# Tuning a minibinder against a polyketide cyclase

The target, a polyketide cyclase from Pseudomonadota (possibly one domain of the protein): MPVVEFNDVMDCEADRVWAVLSKFGELDKWHPAIAESRIVNEKPDGMVGCIRKLTLQDGGTLTEQLLSVDDRNRALSYKFVEAPLPLDNYVLSVRVTPVTREPKAFISWSASFDLQSPDPDKQYEKLMFDLIASGSDSLEQFLGK

The starting design, a 79-residue minibinder: HEKFYHARVEDYEEEVEAVVEELLRRNDLEDAERIGTALEVSEDGRRPLIKHLVLKRGDHILLEAFAPDGKILKSKSSR

Co-folded model of the target and the binder:
Amino acid sequence: MPVVEFNDVMDCEADRVWAVLSKFGELDKWHPAIAESRIVNEKPDGMVGCIRKLTLQDGGTLTEQLLSVDDRNRALSYKFVEAPLPLDNYVLSVRVTPVTREPKAFISWSASFDLQSPDPDKQYEKLMFDLIASGSDSLEQFLGK
Amino acid sequence: HEKFYHARVEDYEEEVEAVVEELLRRNDLEDAERIGTALEVSEDGRRPLIKHLVLKRGDHILLEAFAPDGKILKSKSSR
Repeated sequence: MPVVEFNDVMDCEADRVWAVLSKFGELDKWHPAIAESRIVNEKPDGMVGCIRKLTLQDGGTLTEQLLSVDDRNRALSYKFVEAPLPLDNYVLSVRVTPVTREPKAFISWSASFDLQSPDPDKQYEKLMFDLIASGSDSLEQFLGK
Repeated sequence: HEKFYHARVEDYEEEVEAVVEELLRRNDLEDAERIGTALEVSEDGRRPLIKHLVLKRGDHILLEAFAPDGKILKSKSSR
């Protein structure tokens, strides 16, 4: 079971970072690869168990279900429901921690997944790392506007 | 200036560990808990750089940042 981790520090208060991340259904507001994002299972946005359907700029689709939300610790996790990737049991977790007495936030991303087939070149670990890192950069750029 | 890209710590474990241990020792931070490392690498993949070393000491989250030559780019502590 591969695990992929990405860490960064943003020049932005943790609560502001969290306010954007916690709007689970609004990914298309800040993520440039996402053409449309919406909650599809008639649950309020941000309720555990809500499912977002993502339409990618290339026309592909991805659905993800919110698994956990911890507003106190600025953490959430979600899983793939349907994804055009040969991965099983994909779970992503993100946590945003304030840097003490600085207007900065430590953001930590972690994803785990099972491979449907052997991947000796680790292409999917590298792909997931690059996608997570790119998404994190896009979040930072959005917050700096 | 040379462009650096996000890199996985796992791809540079020995190099990263050696640099981190030295930096903690030099700055009297060996008792701090390491909670995250942000790594970058040169375009050719040969020169890793620790962009951020994020530490916890008691209730405080400290940020250390490092220059391409291994020196701290900025060292702001919220103590």

The site spans target strands carrying Val3 to Val9, Thr97 and Phe106, a loop that includes Val99 to Lys104, and a helical surface with Glu125, Phe129, Ala133 and Asp137. At the start, the binder lays its own strands against the target's strands and loop, while its His6 and Arg8 reach toward the helical surface.

All structures and outcomes here come from computation, and none has been measured in the lab. Each trial makes substitutions in the binder and is compared with the baseline, the best design up to that point.

1. Arg8Tyr/Lys74Gln. Arg8, in a binder loop, forms a salt bridge with the target's Glu125, hydrogen bonds to the backbone of Val3 and rests on Phe129. Lys74, in the binder's fourth strand, has no steady partner. Computed binding goes down sharply. Tyr8 only grazes the target's Lys126, and Gln74 only grazes Glu102 and Lys104. The binder shifts, and its His6 loses its packing on the target's Phe6, Phe129 and Ala133. Losing arginine's charge and reach is a plausible cause, though the pair cannot be separated.

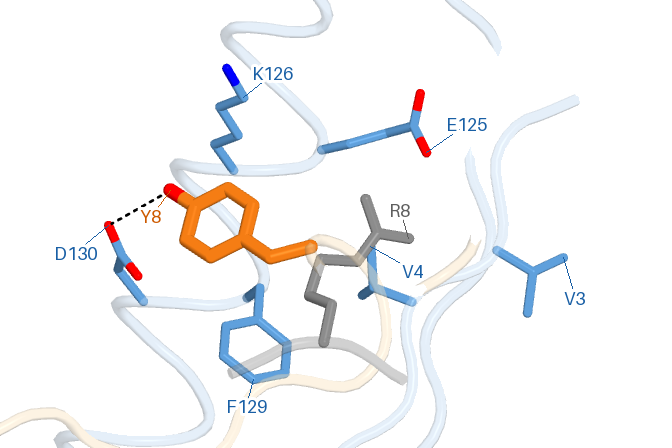
Arg8Tyr near the target's Val3, Glu125, Lys126 and Phe129, with the old side chain in gray, the new one in orange and target residues in blue. Each close-up shows one of several predicted models, with close polar atoms joined by dashes; the text goes by what most predictions agree on, which may be fewer bonds.

2. Lys56His. Lys56 lies in the binder's second strand and makes no lasting contact with the target. Predicted binding is essentially unchanged, and the starting design remains the baseline. His56 finds no partner either. Nearby contacts reshuffle, with the binder's Asp59 meeting the target's Thr100 and Arg101 while the binder's Ile61 leaves Thr97 and Val99, so gains and losses may cancel.

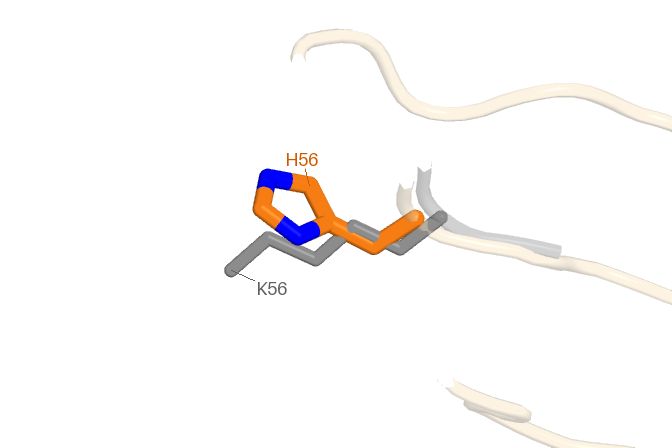
Lys56His, with no target residue close enough to be drawn.

3. Val54Asn/Lys76Tyr. Val54, in the binder's second strand, packs against the target's Phe106, and Lys76, in the fourth, lies against Glu102. By the model, this variant is far less likely to bind, and it has no reliable placement on the target. Asparagine is a polar, less strand-friendly replacement for a valine facing an aromatic ring, and tyrosine removes a positive charge beside an acidic residue. Either could be responsible.

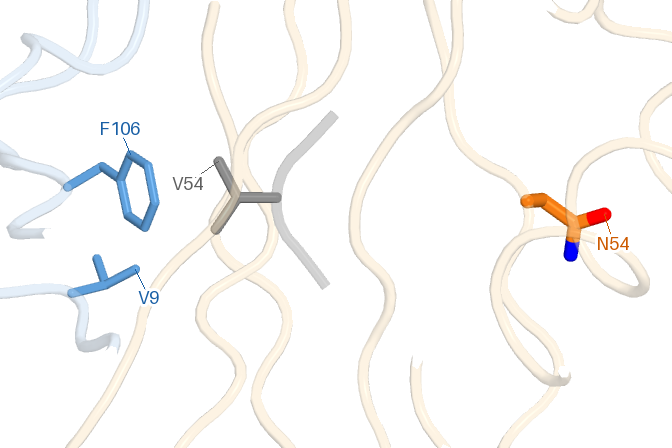
Val54Asn laid onto the earlier design's pose, with the target's Val9 and Phe106.

4. His6Leu/Thr37Asn. The binder's His6 nestles among the target's Phe6, Phe129, Ala133 and Asp137, and hydrogen bonds to that aspartate. Thr37, in the binder's first strand, makes a backbone hydrogen bond to the target's Asn7. Predicted binding is greatly reduced, and the model cannot settle on a complex. Leucine could offer hydrophobic packing but has nothing to bond with Asp137, while asparagine favors strands less than threonine does. The damage may come from one or both.

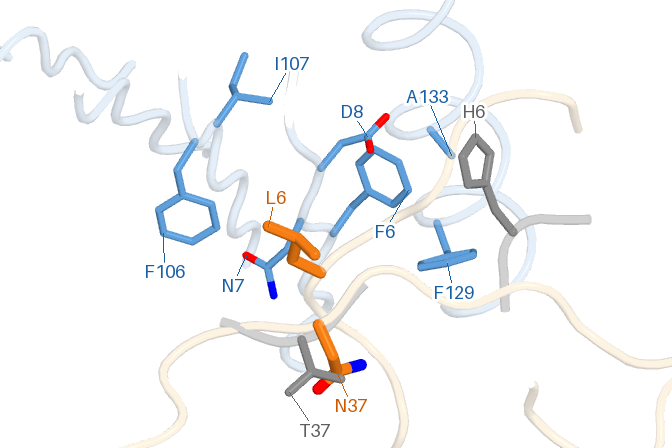
His6Leu/Thr37Asn laid onto the earlier design's pose, with target residues including Phe6, Asn7, Phe129 and Ala133.

5. His6Tyr/Lys74Glu. This pairs a larger ring at His6, the binder residue between the target's Phe6 and Asp137, with a charge reversal at Lys74, which has no regular contact. Computed binding falls steeply. Yet Tyr6 keeps histidine's packing and the bond to Asp137, and adds a hydrogen bond to the target's Asp8, while Glu74 stays unengaged. The contacts do not explain the drop, and neither substitution can be singled out.

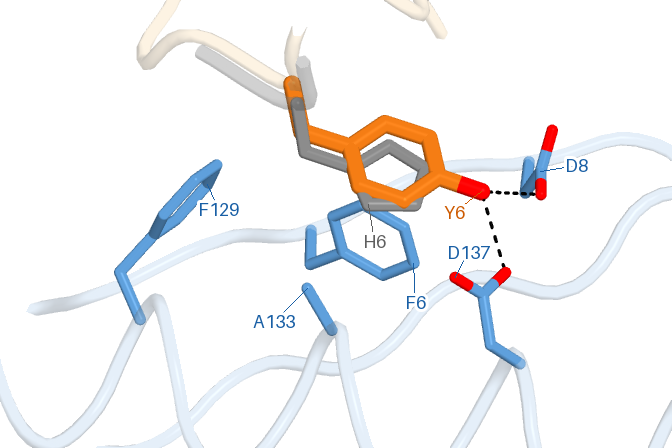
His6Tyr among the target's Phe6, Asp8, Phe129, Ala133 and Asp137.

6. Lys51Asp/Lys74Ala. Lys51, in the binder's second strand, forms a salt bridge with the target's Asp8, whereas Lys74 has no fixed partner. The model finds the variant much less likely to bind and gives it no dependable pose. An aspartate at 51 would face a like charge, which is the obvious suspect. However, every variant that replaces Lys74 has fared badly in the predictions, always alongside another substitution, so that lysine may matter more than its contacts suggest.

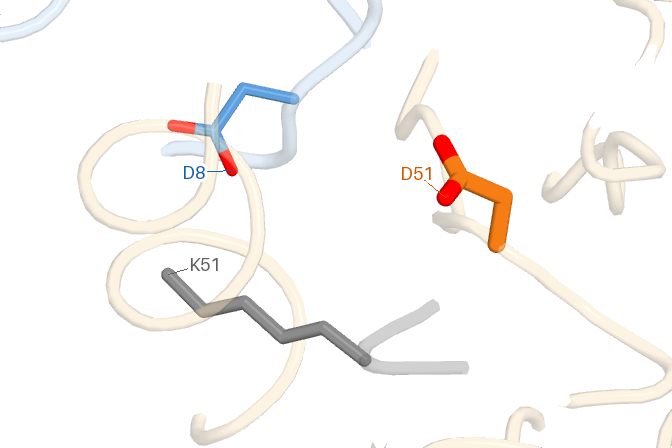
Lys51Asp laid onto the earlier design's pose, beside the target's Asp8.

7. Leu49Arg. Leu49 sits in the binder's second strand without consistently touching the target. Computed binding stays about level, and the substitution is not kept. Arg49 also stays clear of the target, which probably explains how a hydrophobic side chain can become a charged one with so little effect.

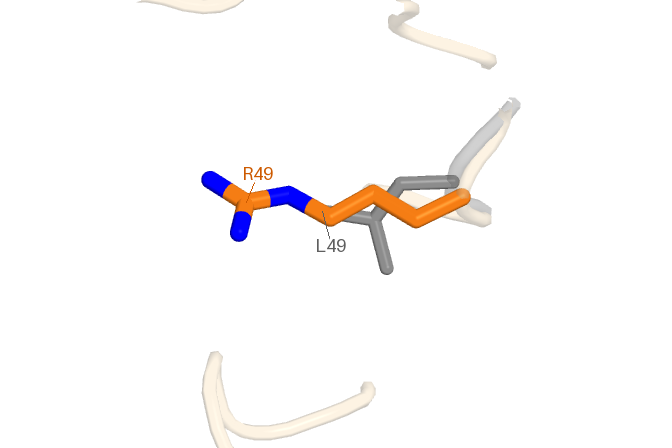
Leu49Arg, with no target residue near enough to appear.

8. Arg8Trp/Arg79Gln. The binder's Arg8 engages the target's Val3, Glu125 and Phe129, and its last residue, Arg79, makes a backbone hydrogen bond to Arg101. Predicted binding drops a long way. Neither new residue holds a steady contact, the binder moves, and its His6 lets go of the target's Phe6, Ala133 and Asp137. This echoes trial 1 and suggests that an aromatic ring cannot do arginine's job beside Glu125, although both trials carry a second substitution.

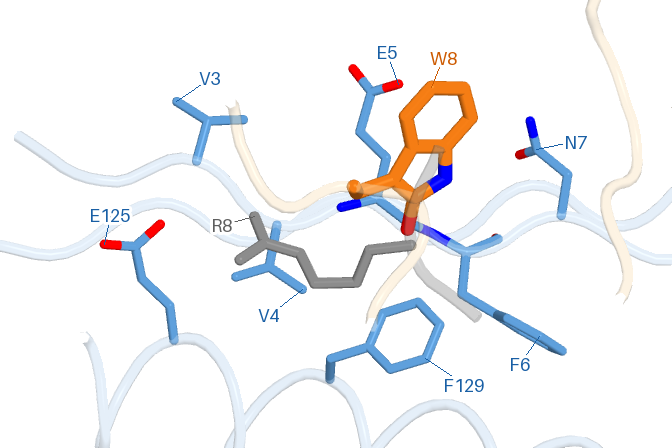
Arg8Trp with target residues including Val3, Phe6, Glu125 and Phe129.

9. Thr37Pro. Here the binder's Thr37, with its backbone hydrogen bond to the target's Asn7, changes alone. The design becomes far less likely to bind, by the model, and no convincing complex emerges. Proline has no backbone NH and fits poorly into a regular strand, so it probably distorts this contact. Together with trial 4, this hints that the position needs a good strand former.

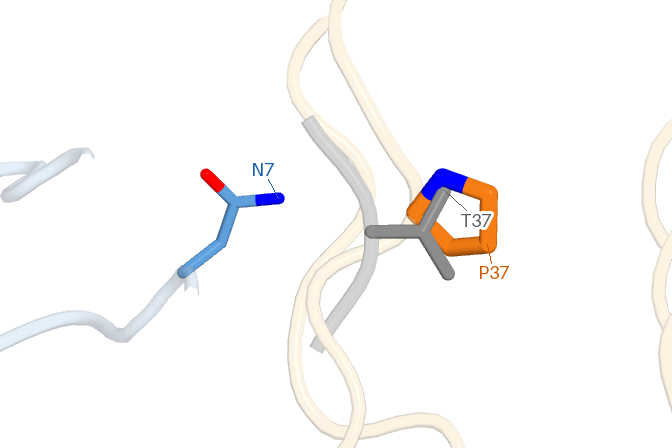
Thr37Pro laid onto the earlier design's pose, next to the target's Asn7.

10. Lys56His/His60Tyr. Lys56 has no steady contact, and His60, in the binder's third strand, leans on the target's Thr100. Predicted binding is improved, and this design becomes the baseline with both substitutions. His56 remains unengaged, while Tyr60 packs on the target's Thr97 and pairs backbone to backbone with Thr100, a role the binder's Ile61 held at the start. The pose shifts too. The binder's Ala38 meets the target's Asn7, and its Lys51 replaces His52 against Val9, although its Glu40 ends up near the like-charged Asp8. Since Lys56His alone was neutral in trial 2, the tyrosine appears to make the difference, perhaps by favoring this new alignment of strands.

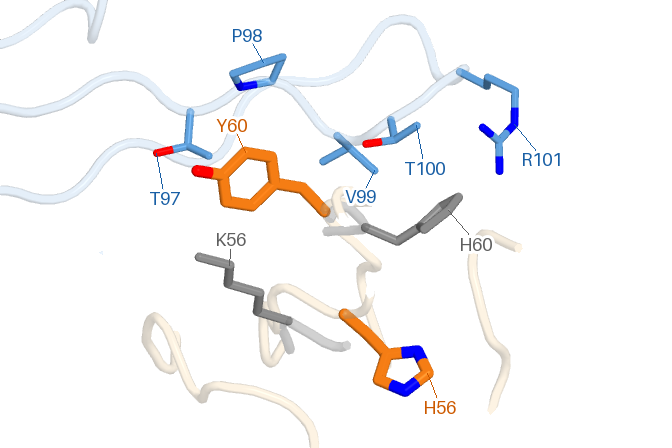
His60Tyr, made together with Lys56His, beside the target's Thr97 through Arg101.

11. Ala7Gly/Leu62Gln. Ala7, between the binder's His6 and Arg8, just brushes the target's Phe129. Leu62, in the third strand, packs on the target's Val9 and Val99 in the new baseline. Computed binding goes down heavily. Both replacements keep those neighbors, but His6 loses its packing on the target's Phe6, Phe129 and Ala133. Glycine may loosen the loop that presents His6, and glutamine puts a polar amide against valines. Their shares of the loss are unknown.

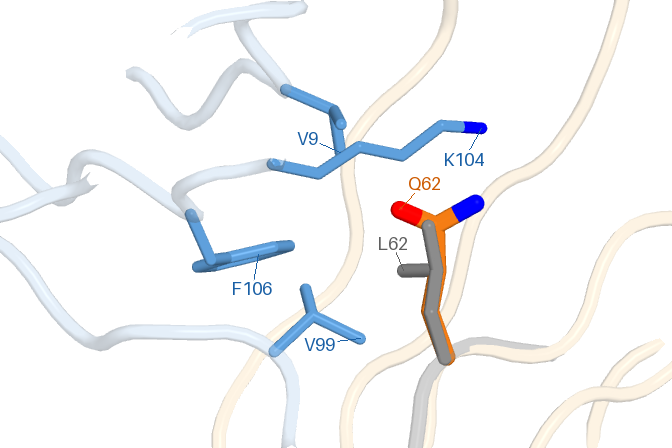
Leu62Gln with the target's Val9, Val99, Lys104 and Phe106.

12. Glu64Lys. Glu64, in the binder's third strand, forms a salt bridge with the target's Lys104. Predicted binding is reduced. Lys64 has no stable partner, and some starting contacts return, with the binder's His52 displacing Lys51 at the target's Val9. A positive charge facing Lys104 is probably unwelcome and may nudge the binder toward its earlier alignment.

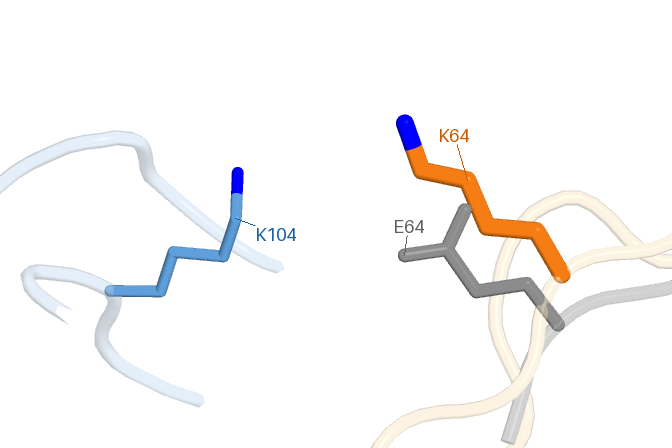
Glu64Lys beside the target's Lys104.

13. Ser77Ala. Ser77, in the binder's fourth strand, has no persistent contact with the target. Computed binding goes up, and Ala77 joins His56 and Tyr60 in the baseline. The alanine has no steady contact either, and the salt bridge from the binder's Glu64 to the target's Lys104 disappears, so the contacts do not account for the gain. An effect within the binder's own fold is possible. The bridge itself seems dispensable, which makes repulsion the likelier reading of trial 12.

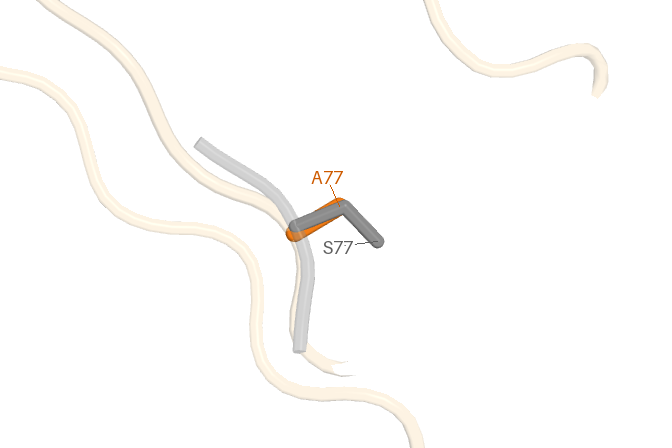
Ser77Ala, with no target residue within drawing range.

14. Tyr60His. This restores the original residue where the binder's Tyr60 packs on the target's Thr97 and bonds to the Thr100 backbone. By the model, binding becomes much less likely. His60 keeps those local contacts, but the neighboring strand rearranges: the binder's Lys51 leaves the target's Val9 and its Leu53 leaves Thr97, while His52 and Val54 return to their starting partners. This single substitution confirms that tyrosine matters to the prediction. Its larger ring may steady the alignment of the wider interface.

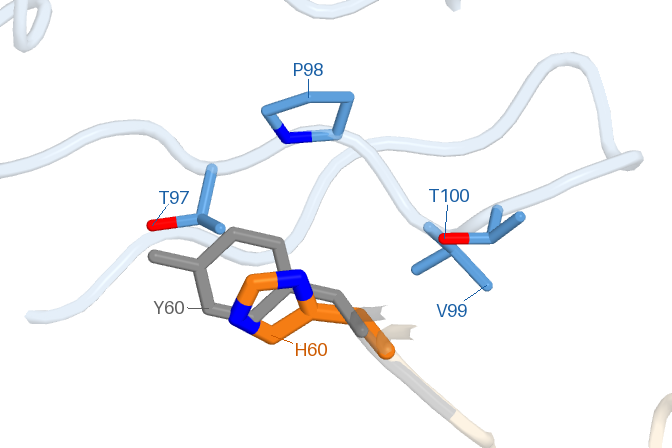
Tyr60His with the target's Thr97, Pro98, Val99 and Thr100.

15. Ala7Leu. The binder's Ala7 makes only glancing contact with the target's Phe129. With leucine there, computed binding declines. Leu7 still merely skims the ring, and new contacts elsewhere, from the binder's Phe4 to the target's Asp137 and from its Lys51 to Asp8, do not compensate. The cause is unclear. Given trial 11, alanine may suit this loop by being less flexible than glycine and less bulky than leucine.

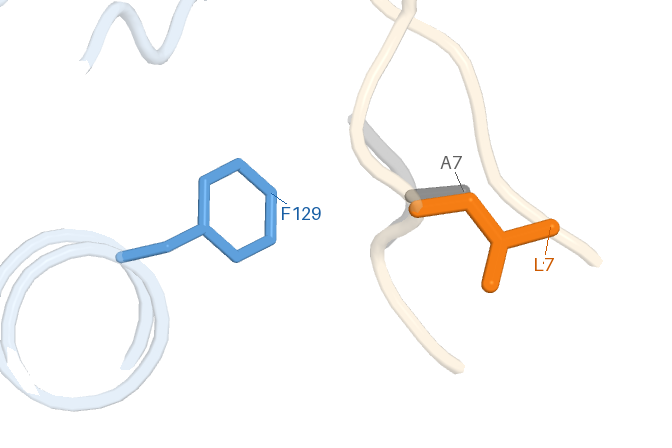
Ala7Leu near the target's Phe129.

16. Gly58Ala. Gly58 sits in the loop joining the binder's second and third strands and lightly touches the target's Thr100. Predicted binding is severely reduced, with no trustworthy pose. Glycine can adopt backbone angles that are costly for other residues, so even a methyl group may upset the turn that positions the binder's Asp59 and Tyr60.

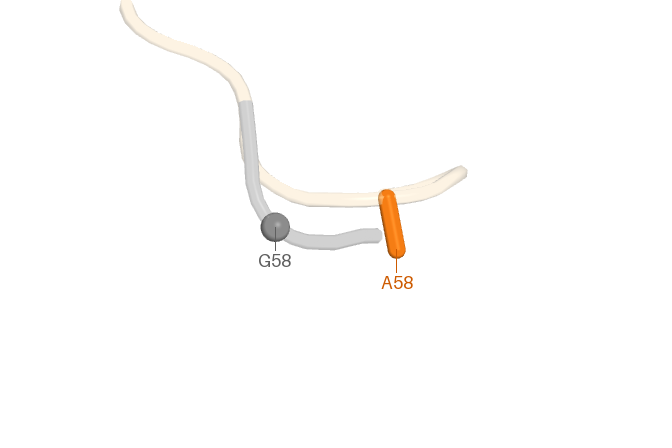
Gly58Ala laid onto the earlier design's pose, with no target residue close enough to show.

17. Lys51Met. In the current baseline, the binder's Lys51 packs against the target's Val9. Predicted binding hardly moves, and the lysine stays. Met51 packs on the same valine, suggesting that in this pose the long nonpolar stretch of the side chain matters more than its charge. The short, acidic aspartate of trial 6 offered neither that stretch nor a match for Asp8.

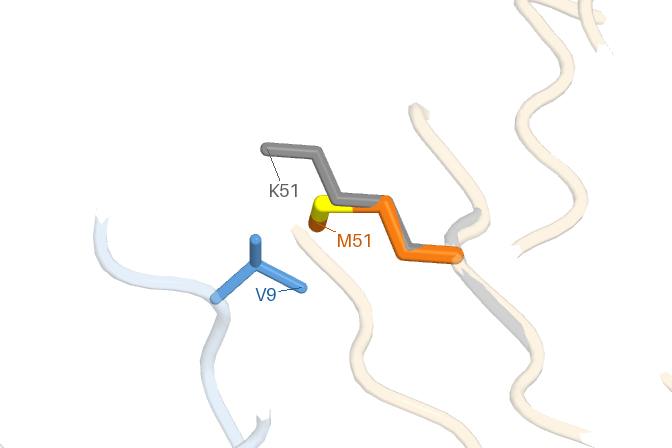
Lys51Met against the target's Val9.

The best design overall comes from trial 13 and carries Lys56His/His60Tyr/Ser77Ala. By the model, it is far more likely to bind than the starting design, and its interface is predicted with confidence.

Its sequence: HEKFYHARVEDYEEEVEAVVEELLRRNDLEDAERIGTALEVSEDGRRPLIKHLVLHRGDYILLEAFAPDGKILKSKASR

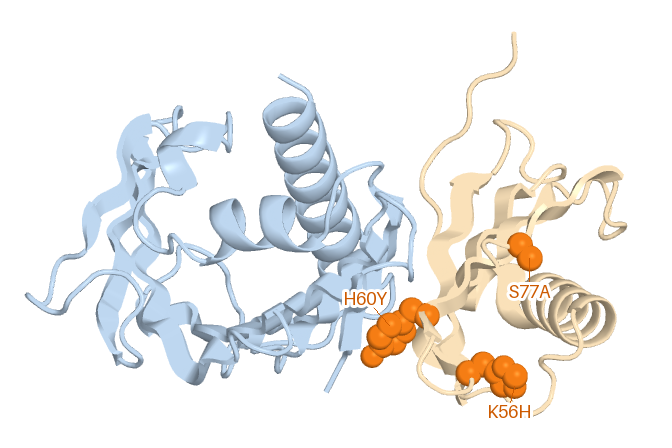
The whole final complex, with the target in pale blue, the binder in pale orange and the side chains that differ from the start as orange spheres.

## What this target wants from a binder

Along the target's strands and loop, the predictions favor well-aligned binder strands. The clearest preference is tyrosine over histidine at binder position 60, packing on the target's Thr97 and pairing with the Thr100 backbone. Beside it, the binder's Asp59 forms a salt bridge with the target's Arg101, and Gly58 seems necessary for the turn. The binder's Leu53 and Leu62 cover the target's Thr97, Phe106, Val9 and Val99, and position 51 accepts either lysine or methionine against Val9. Position 37 appears to need a strand-friendly residue such as threonine for its backbone bond to the target's Asn7.

At the helical surface, the predictions favor keeping the binder's His6, Ala7 and Arg8. Histidine combines packing on the target's Phe6, Phe129 and Ala133 with a hydrogen bond to Asp137, and arginine pairs with Glu125 while lying on Phe129. The evidence for His6 and Arg8 comes only from paired substitutions. Away from direct contact, alanine is preferred to serine at binder position 77, and positions 49 and 56 tolerate the replacements tried.

The predictions argue against proline at binder position 37, alanine at 58, leucine at 7 and lysine at 64. With less certainty, they also discourage aromatic rings at 8, aspartate at 51, polar amides at 54 or 62, and replacing Lys74.